# Apolar Contacts and a Polar Loop: A Minibinder on an Epimerase

A tryptophan followed directly by a proline marks the most distinctive loop of this site, on a dTDP-4-dehydrorhamnose 3,5-epimerase from an Actinomycetota bacterium. Around that pair the loop offers both greasy surface and exposed backbone, so a binder must answer two kinds of chemistry at once. The binder was a 70-residue minibinder. Structures and outcomes alike were computed, not measured, so whether any variant really binds is unknown.

Target sequence: MLPSEPLGAGFPLGVERVELTTHRDDRGSFAEVYRPSWPVSPAPAQWGLTLSKANTLRGMHVHLEKHDYVVVVSGQMFLGLHDLRPDSRTYRTAAAIVLDGEDWCAVRIPPGVAHGFYFGETATVLLGTSHEWSAADEMGCRWDDPALGVSWPCSAPILSERDRTTGSYTALEAELTKKA

Starting binder sequence: MVKRIPKSGRPFVILTARRDENGKVYYAMAIIIGNIVNLSKEKLTKEEAKKLAEELRKKGIEVQVIELPD

The tryptophan is the target's W152, and the proline is P153. Beside them runs a target strand, A94 to V98, with the acidic residues D100, E102, D103 and E121 nearby. The starting binder was the first baseline.

## M1R and V37H

M1, in the binder's N-terminal loop, packed on the target's A54, N55 and G120. V37, on the binder's third strand, packed on F78, A96 and I97 and paired backbone to backbone with A96. For the binder in complex with the target, the double variant was predicted to be a strongly affinity-reducing change. Neither new side chain could be placed reliably, so the contacts do not explain the loss. Both mutations put polar groups where apolar ones had been, a plausible cause that the pairing leaves unassigned. The baseline stood.

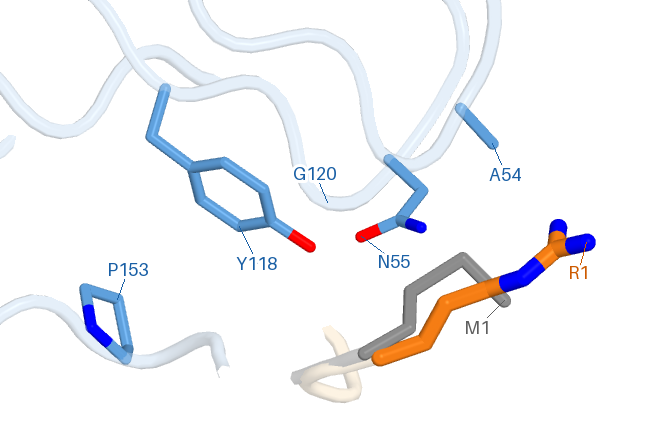
Close-up of M1R on the binder, with the target's A54, N55, Y118, G120 and P153 in blue, the old side chain in gray and the new one in orange. Only one of the repeated predictions is pictured each time, with dashes for its possible hydrogen bonds; the description keeps to bonds found in a majority of the models.

## N35R

N35, in a binder loop, packed on the target's I97 and V98. Its backbone paired with that of V98, and its side chain also hydrogen-bonded to V98's backbone. Binding affinity following N35R was predicted to turn out about the same, and the mutation was not kept. R35 retained the backbone pairing and formed a salt bridge with D100. That new charge pair probably compensated for the lost side-chain hydrogen bond.

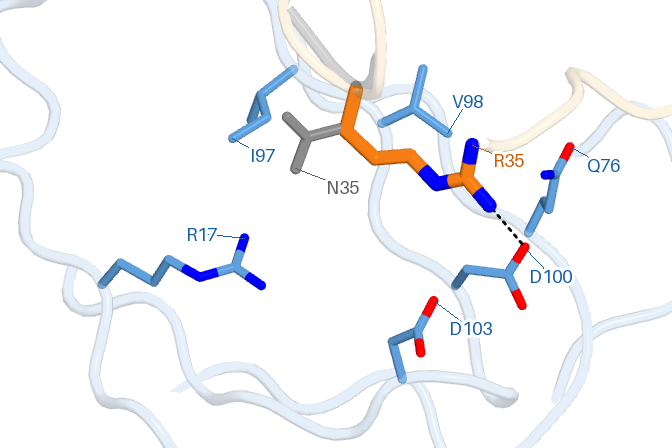
Close-up of N35R on the binder, near the target's R17, Q76, I97, V98, D100 and D103.

## N35K

The same asparagine, with the same contacts, was next replaced by lysine. Given N35K, the model would expect diminished binding, and the baseline was unchanged. K35 kept the backbone pairing with V98 and reached D103 in a salt bridge, but it also lay close to the target's R17. Repulsion between like charges may have outweighed the new attraction; the arginine variant showed no such clash.

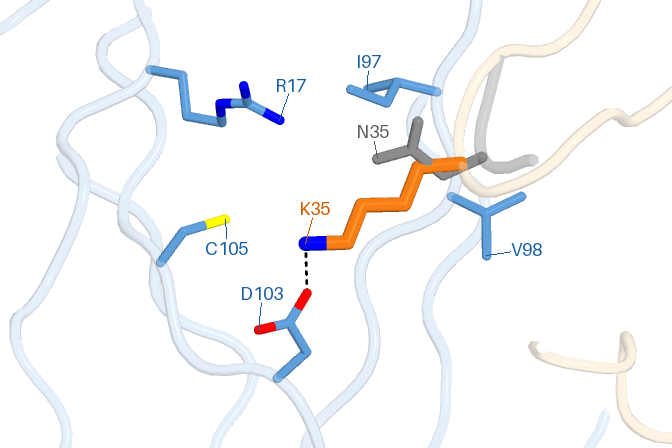
Close-up of N35K on the binder, near the target's R17, I97, V98, D103 and C105.

## I5A and I66A

I5, in the N-terminal loop, packed on the target's V98 while its backbone hydrogen-bonded to Q76. I66, on the binder's fourth strand, packed on P153. For the binder in complex with the target, this double variant was predicted to be a strongly affinity-reducing change, and it was set aside. A5 kept the backbone bond to Q76 but lost V98; A66 lost P153, though its backbone now bonded to S155. Two smaller side chains probably left too little apolar contact, but the pair does not show how much each cost.

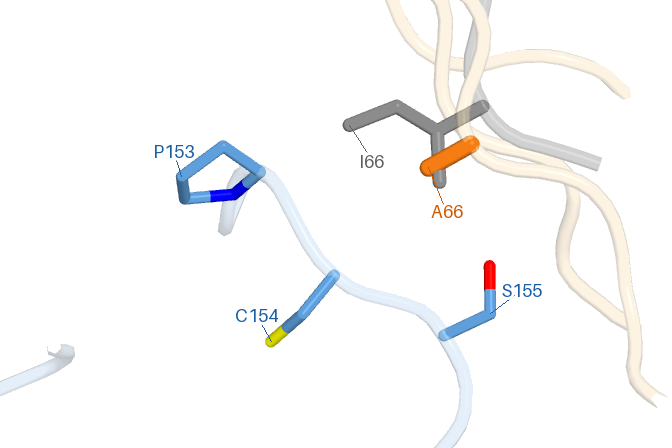
Close-up of I66A on the binder, near the target's P153, C154 and S155.

## I66N and E67Y

I66 still packed on P153 in the baseline, and its neighbor E67 hydrogen-bonded to the target's S155 through its backbone. Binding affinity following I66N and E67Y was predicted to turn out lower, so neither mutation was adopted. N66 exchanged packing for a side-chain hydrogen bond to P153's backbone, while Y67 made only slight contact with S155. Asparagine's polarity may suit this apolar spot poorly, though E67Y could have contributed.

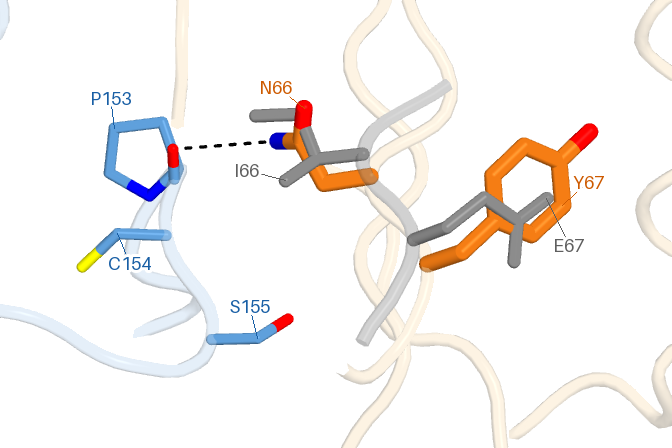
Close-up of I66N and E67Y on the binder, near the target's P153, C154 and S155.

## N35S and E67P

N35 again started with its packing on I97 and V98 and its two hydrogen bonds to V98, and E67 with its backbone bond to S155. Given N35S and E67P, the model would expect binding that is essentially unaltered, and the baseline stayed in place. S35 kept the backbone pairing with V98 and hydrogen-bonded to the target's R17; P67 preserved the backbone bond to S155. The retained backbone contacts may account for the small effect of the pair.

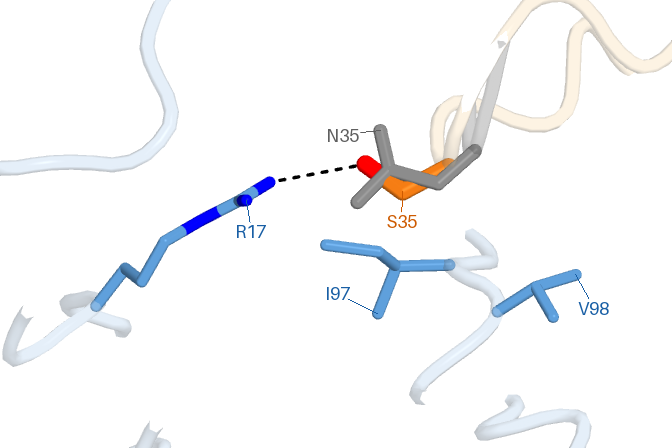
Close-up of N35S on the binder, near the target's R17, I97 and V98.

## L68Y

L68, in the binder's C-terminal loop, only grazed the target's S155. For the binder in complex with the target, the L68Y variant was predicted to be an affinity-neutral change, and leucine was retained. Y68 packed on S155, but E67's backbone bond to the same residue disappeared, as A17's backbone formed one. The larger aromatic surface may simply have been offset by such rearrangement.

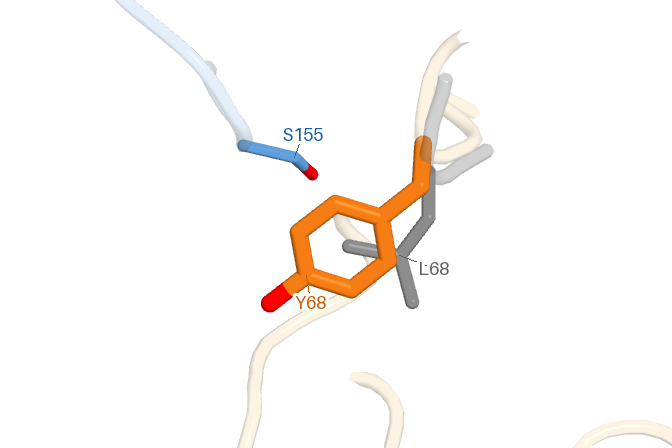
Close-up of L68Y on the binder, near the target's S155.

## I5A

Here the I5 mutation was tested alone, starting from the same packing on V98 and backbone bond to Q76. Binding affinity following I5A was predicted to turn out lower, and isoleucine remained. A5 kept the bond to Q76 but no longer packed on V98, so the loss likely reflects missing apolar bulk. The drop was smaller than for I5A with I66A, which suggests that shortening I66 carried a cost too.

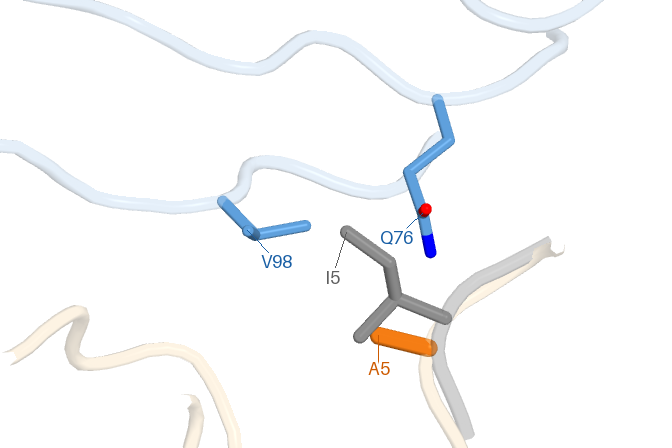
Close-up of I5A on the binder, near the target's Q76 and V98.

## A17P and I66R

A17, on the binder's first strand, lightly touched the target's S155, and I66 packed on P153. Given A17P and I66R, the model would expect diminished binding, and the baseline persisted. P17 gained a backbone hydrogen bond to S155, E67 lost its own, and R66 made only faint contact with P153. A charged side chain is a poor substitute for an aliphatic one against proline, but the effects of the two mutations were not separated.

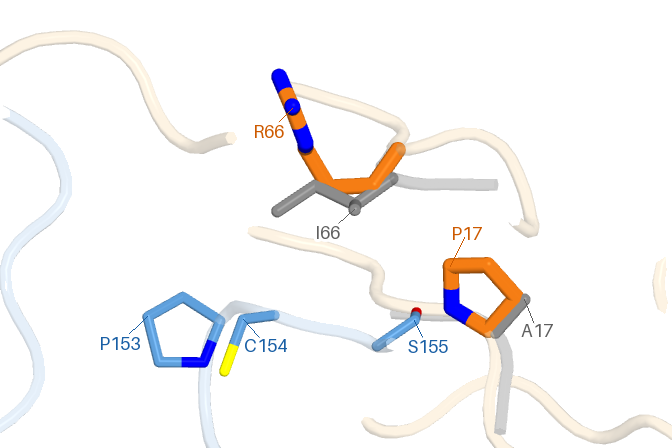
Close-up of I66R and A17P on the binder, near the target's P153, C154 and S155.

## V2L and L68F

V2, in the N-terminal loop, packed on the target's Y118 and P153, and L68 still made slight contact with S155. For the binder in complex with the target, the double variant was predicted to be an affinity-enhancing change, and both mutations entered the new baseline. L2 held the same two neighbors with a larger side chain, and F68 packed on S155. Added apolar bulk is the likely reason, at one position or both. The gain came despite the loss of T16's side-chain bond to W152's backbone.

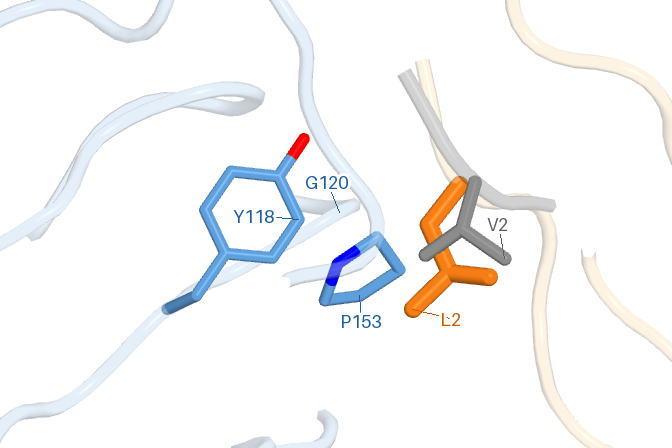
Close-up of V2L on the binder, near the target's Y118, G120 and P153.

## L2K

In the new baseline, L2 packed on the target's Y118 and P153. Binding affinity following L2K was predicted to turn out much lower, and leucine was kept. K2 only brushed Y118 and G120 and lost P153 altogether. A charged side chain probably could not replace leucine's apolar contact, even though T16 regained its bond to W152's backbone.

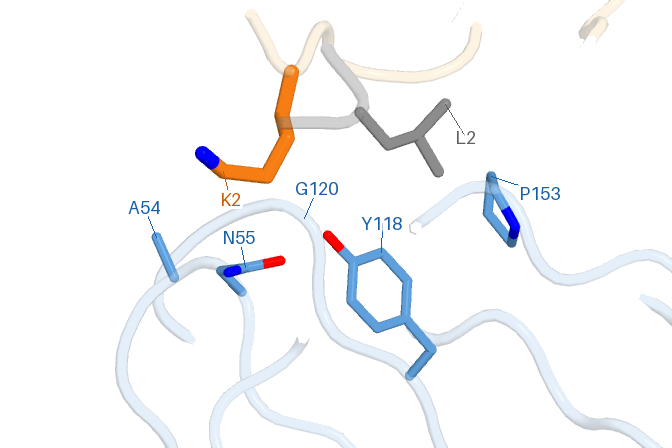
Close-up of L2K on the binder, near the target's A54, N55, Y118, G120 and P153.

## L2E and R4E

L2 had the same contacts as before; R4, in the same loop, packed on the target's Q76 and formed salt bridges with D100, E102 and E121. Given L2E and R4E, the model would expect strongly diminished binding, and the baseline did not move. E2 had no stable contact, while E4 kept Q76 but lost all three salt bridges. Placing negative charge near the target's acidic cluster likely hurt, as did losing L2's packing, in unknown proportion.

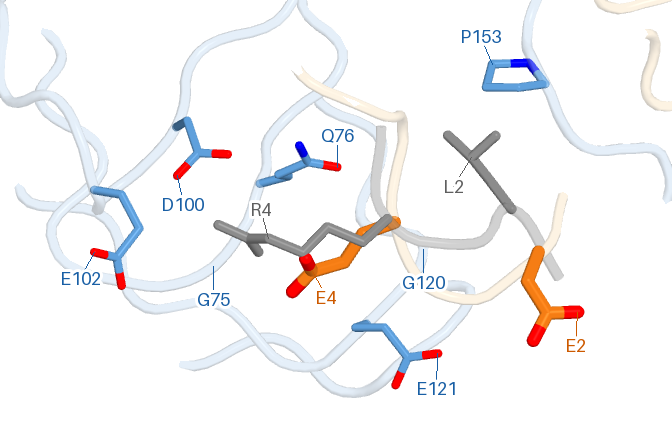
Close-up of R4E and L2E on the binder, near the target's G75, Q76, D100, E102, G120, E121 and P153.

## R18L and F68S

R18, on the first strand, lay loosely against the target's W143, D144 and the V150 to C154 stretch, while F68 packed on S155. For the binder in complex with the target, this double variant was predicted to be affinity-neutral, and neither mutation was carried forward. L18 packed on W143, and S68 merely grazed S155. The new apolar contact may have offset the lost aromatic one, but the pair cannot confirm this.

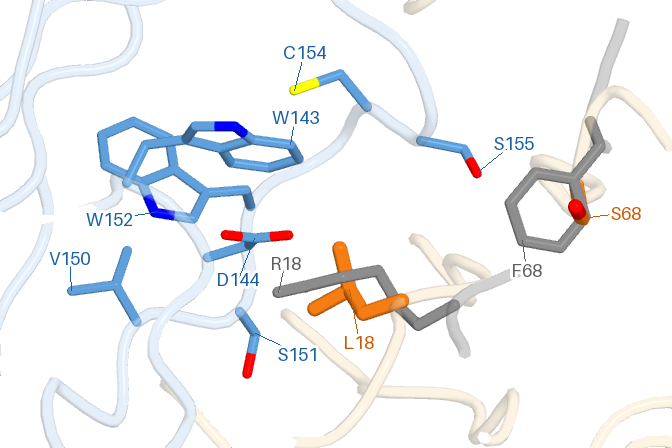
Close-up of R18L and F68S on the binder, near the target's W143, D144, V150, S151, W152, C154 and S155.

## N35K and F68P

N35 packed on I97 and V98 and paired with V98's backbone, and F68 packed on S155. Binding affinity following N35K and F68P was predicted to turn out much lower, so the baseline was retained. K35 again sat near the target's R17, this time without a salt bridge to D103, and P68 made little contact with S155. Like-charge repulsion and lost aromatic packing are both plausible contributors.

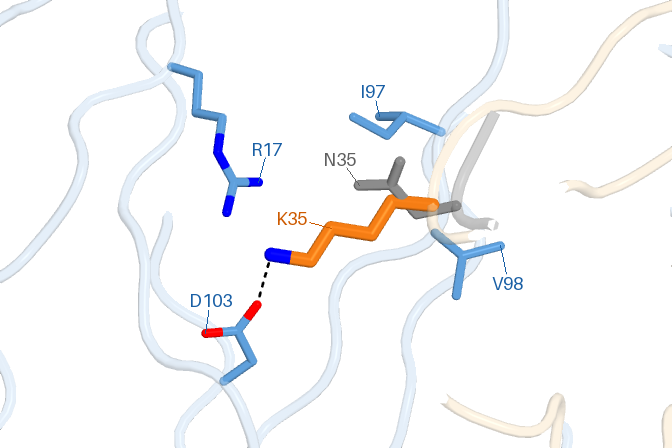
Close-up of N35K on the binder, near the target's R17, I97, V98 and D103.

## A30N

A30, on the binder's second strand, barely met the target's S151. Given A30N, the model would expect improved binding, and N30 joined the baseline alongside L2 and F68. Its side chain hydrogen-bonded to S151's backbone, a polar contact that alanine's side chain cannot make and the likely source of the gain. Nearby, L39 also packed on V150.

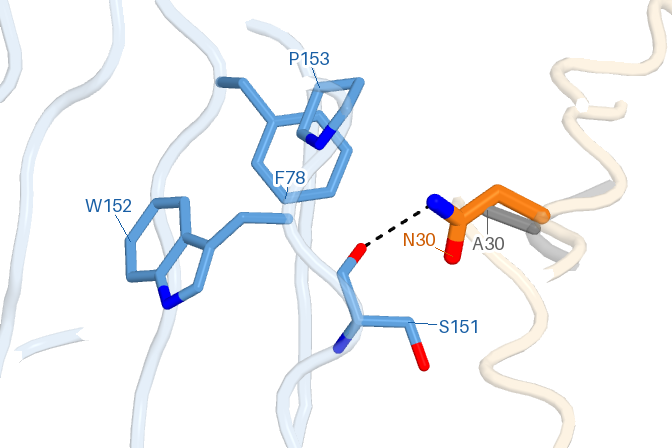
Close-up of A30N on the binder, near the target's F78, S151, W152 and P153.

## N30Q

N30 now held that side-chain hydrogen bond to S151's backbone. For the binder in complex with the target, the N30Q variant was predicted to be an affinity-reducing change, and asparagine stayed. Q30 kept the bond and made further contacts with S151, yet S40's backbone bond to S151 and L39's packing on V150 were lost. The longer side chain may have disturbed its neighbors.

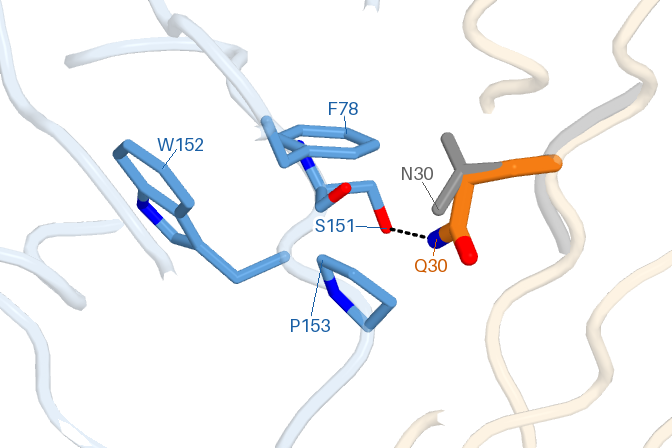
Close-up of N30Q on the binder, near the target's F78, S151, W152 and P153.

## I5V and N30Y

I5 packed on V98 with its backbone bonded to Q76, and N30 was bonded to S151's backbone. Binding affinity following I5V and N30Y was predicted to turn out much lower, and the baseline held. V5 kept its contacts and added packing on Q76. Y30 packed on S151 without the hydrogen bond, and L39 lost A94, A95 and A96. Tyrosine's bulk is the likelier culprit, though the mutations were not tested separately.

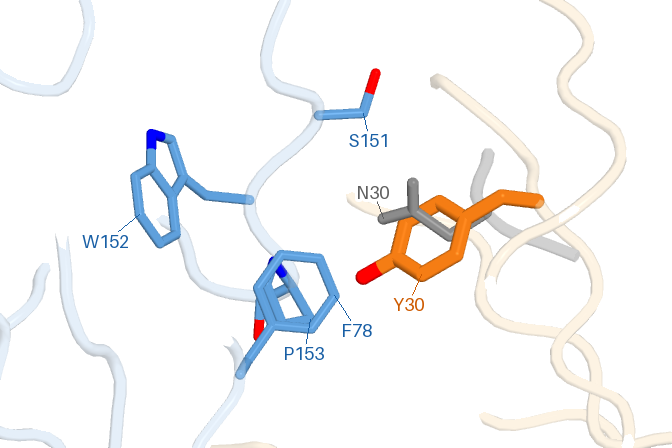
Close-up of N30Y on the binder, near the target's F78, S151, W152 and P153.

## The final design

The best design overall carried V2L, A30N and L68F, and its predicted binding was far better than the starting binder's.

Final binder sequence: MLKRIPKSGRPFVILTARRDENGKVYYAMNIIIGNIVNLSKEKLTKEEAKKLAEELRKKGIEVQVIEFPD

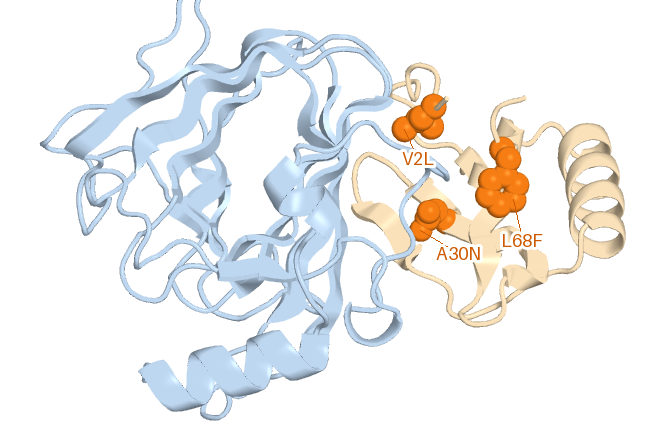
The whole final complex, with the target in pale blue, the binder in pale orange and the side chains that differ from the start as orange spheres.

## What this target wants from a binder

The predictions favor apolar side chains at binder positions 2, 5 and 66, facing the target's Y118 and P153, V98, and P153 respectively. Leucine suited position 2, where lysine was strongly disfavored. Isoleucine suited position 5, where alanine cost binding. Every replacement of I66 coincided with a loss, though always alongside another mutation.

Position 30 calls for a compact polar side chain that can reach S151's backbone. Asparagine did this; glutamine was worse despite keeping the bond, and tyrosine fared badly in a pair. At position 35, asparagine is a sound choice and arginine was tolerated, but lysine near the target's R17 is best avoided.

Positive charge at R4 matches the target's D100, E102 and E121, and reversing it is inadvisable, although that was tested only together with L2E. At position 68 an aromatic residue can cover S155, but its value remains uncertain: tyrosine alone changed little, and phenylalanine's gain arrived with V2L. M1 and V37 are best left apolar, a cautious lesson from one unresolved pair.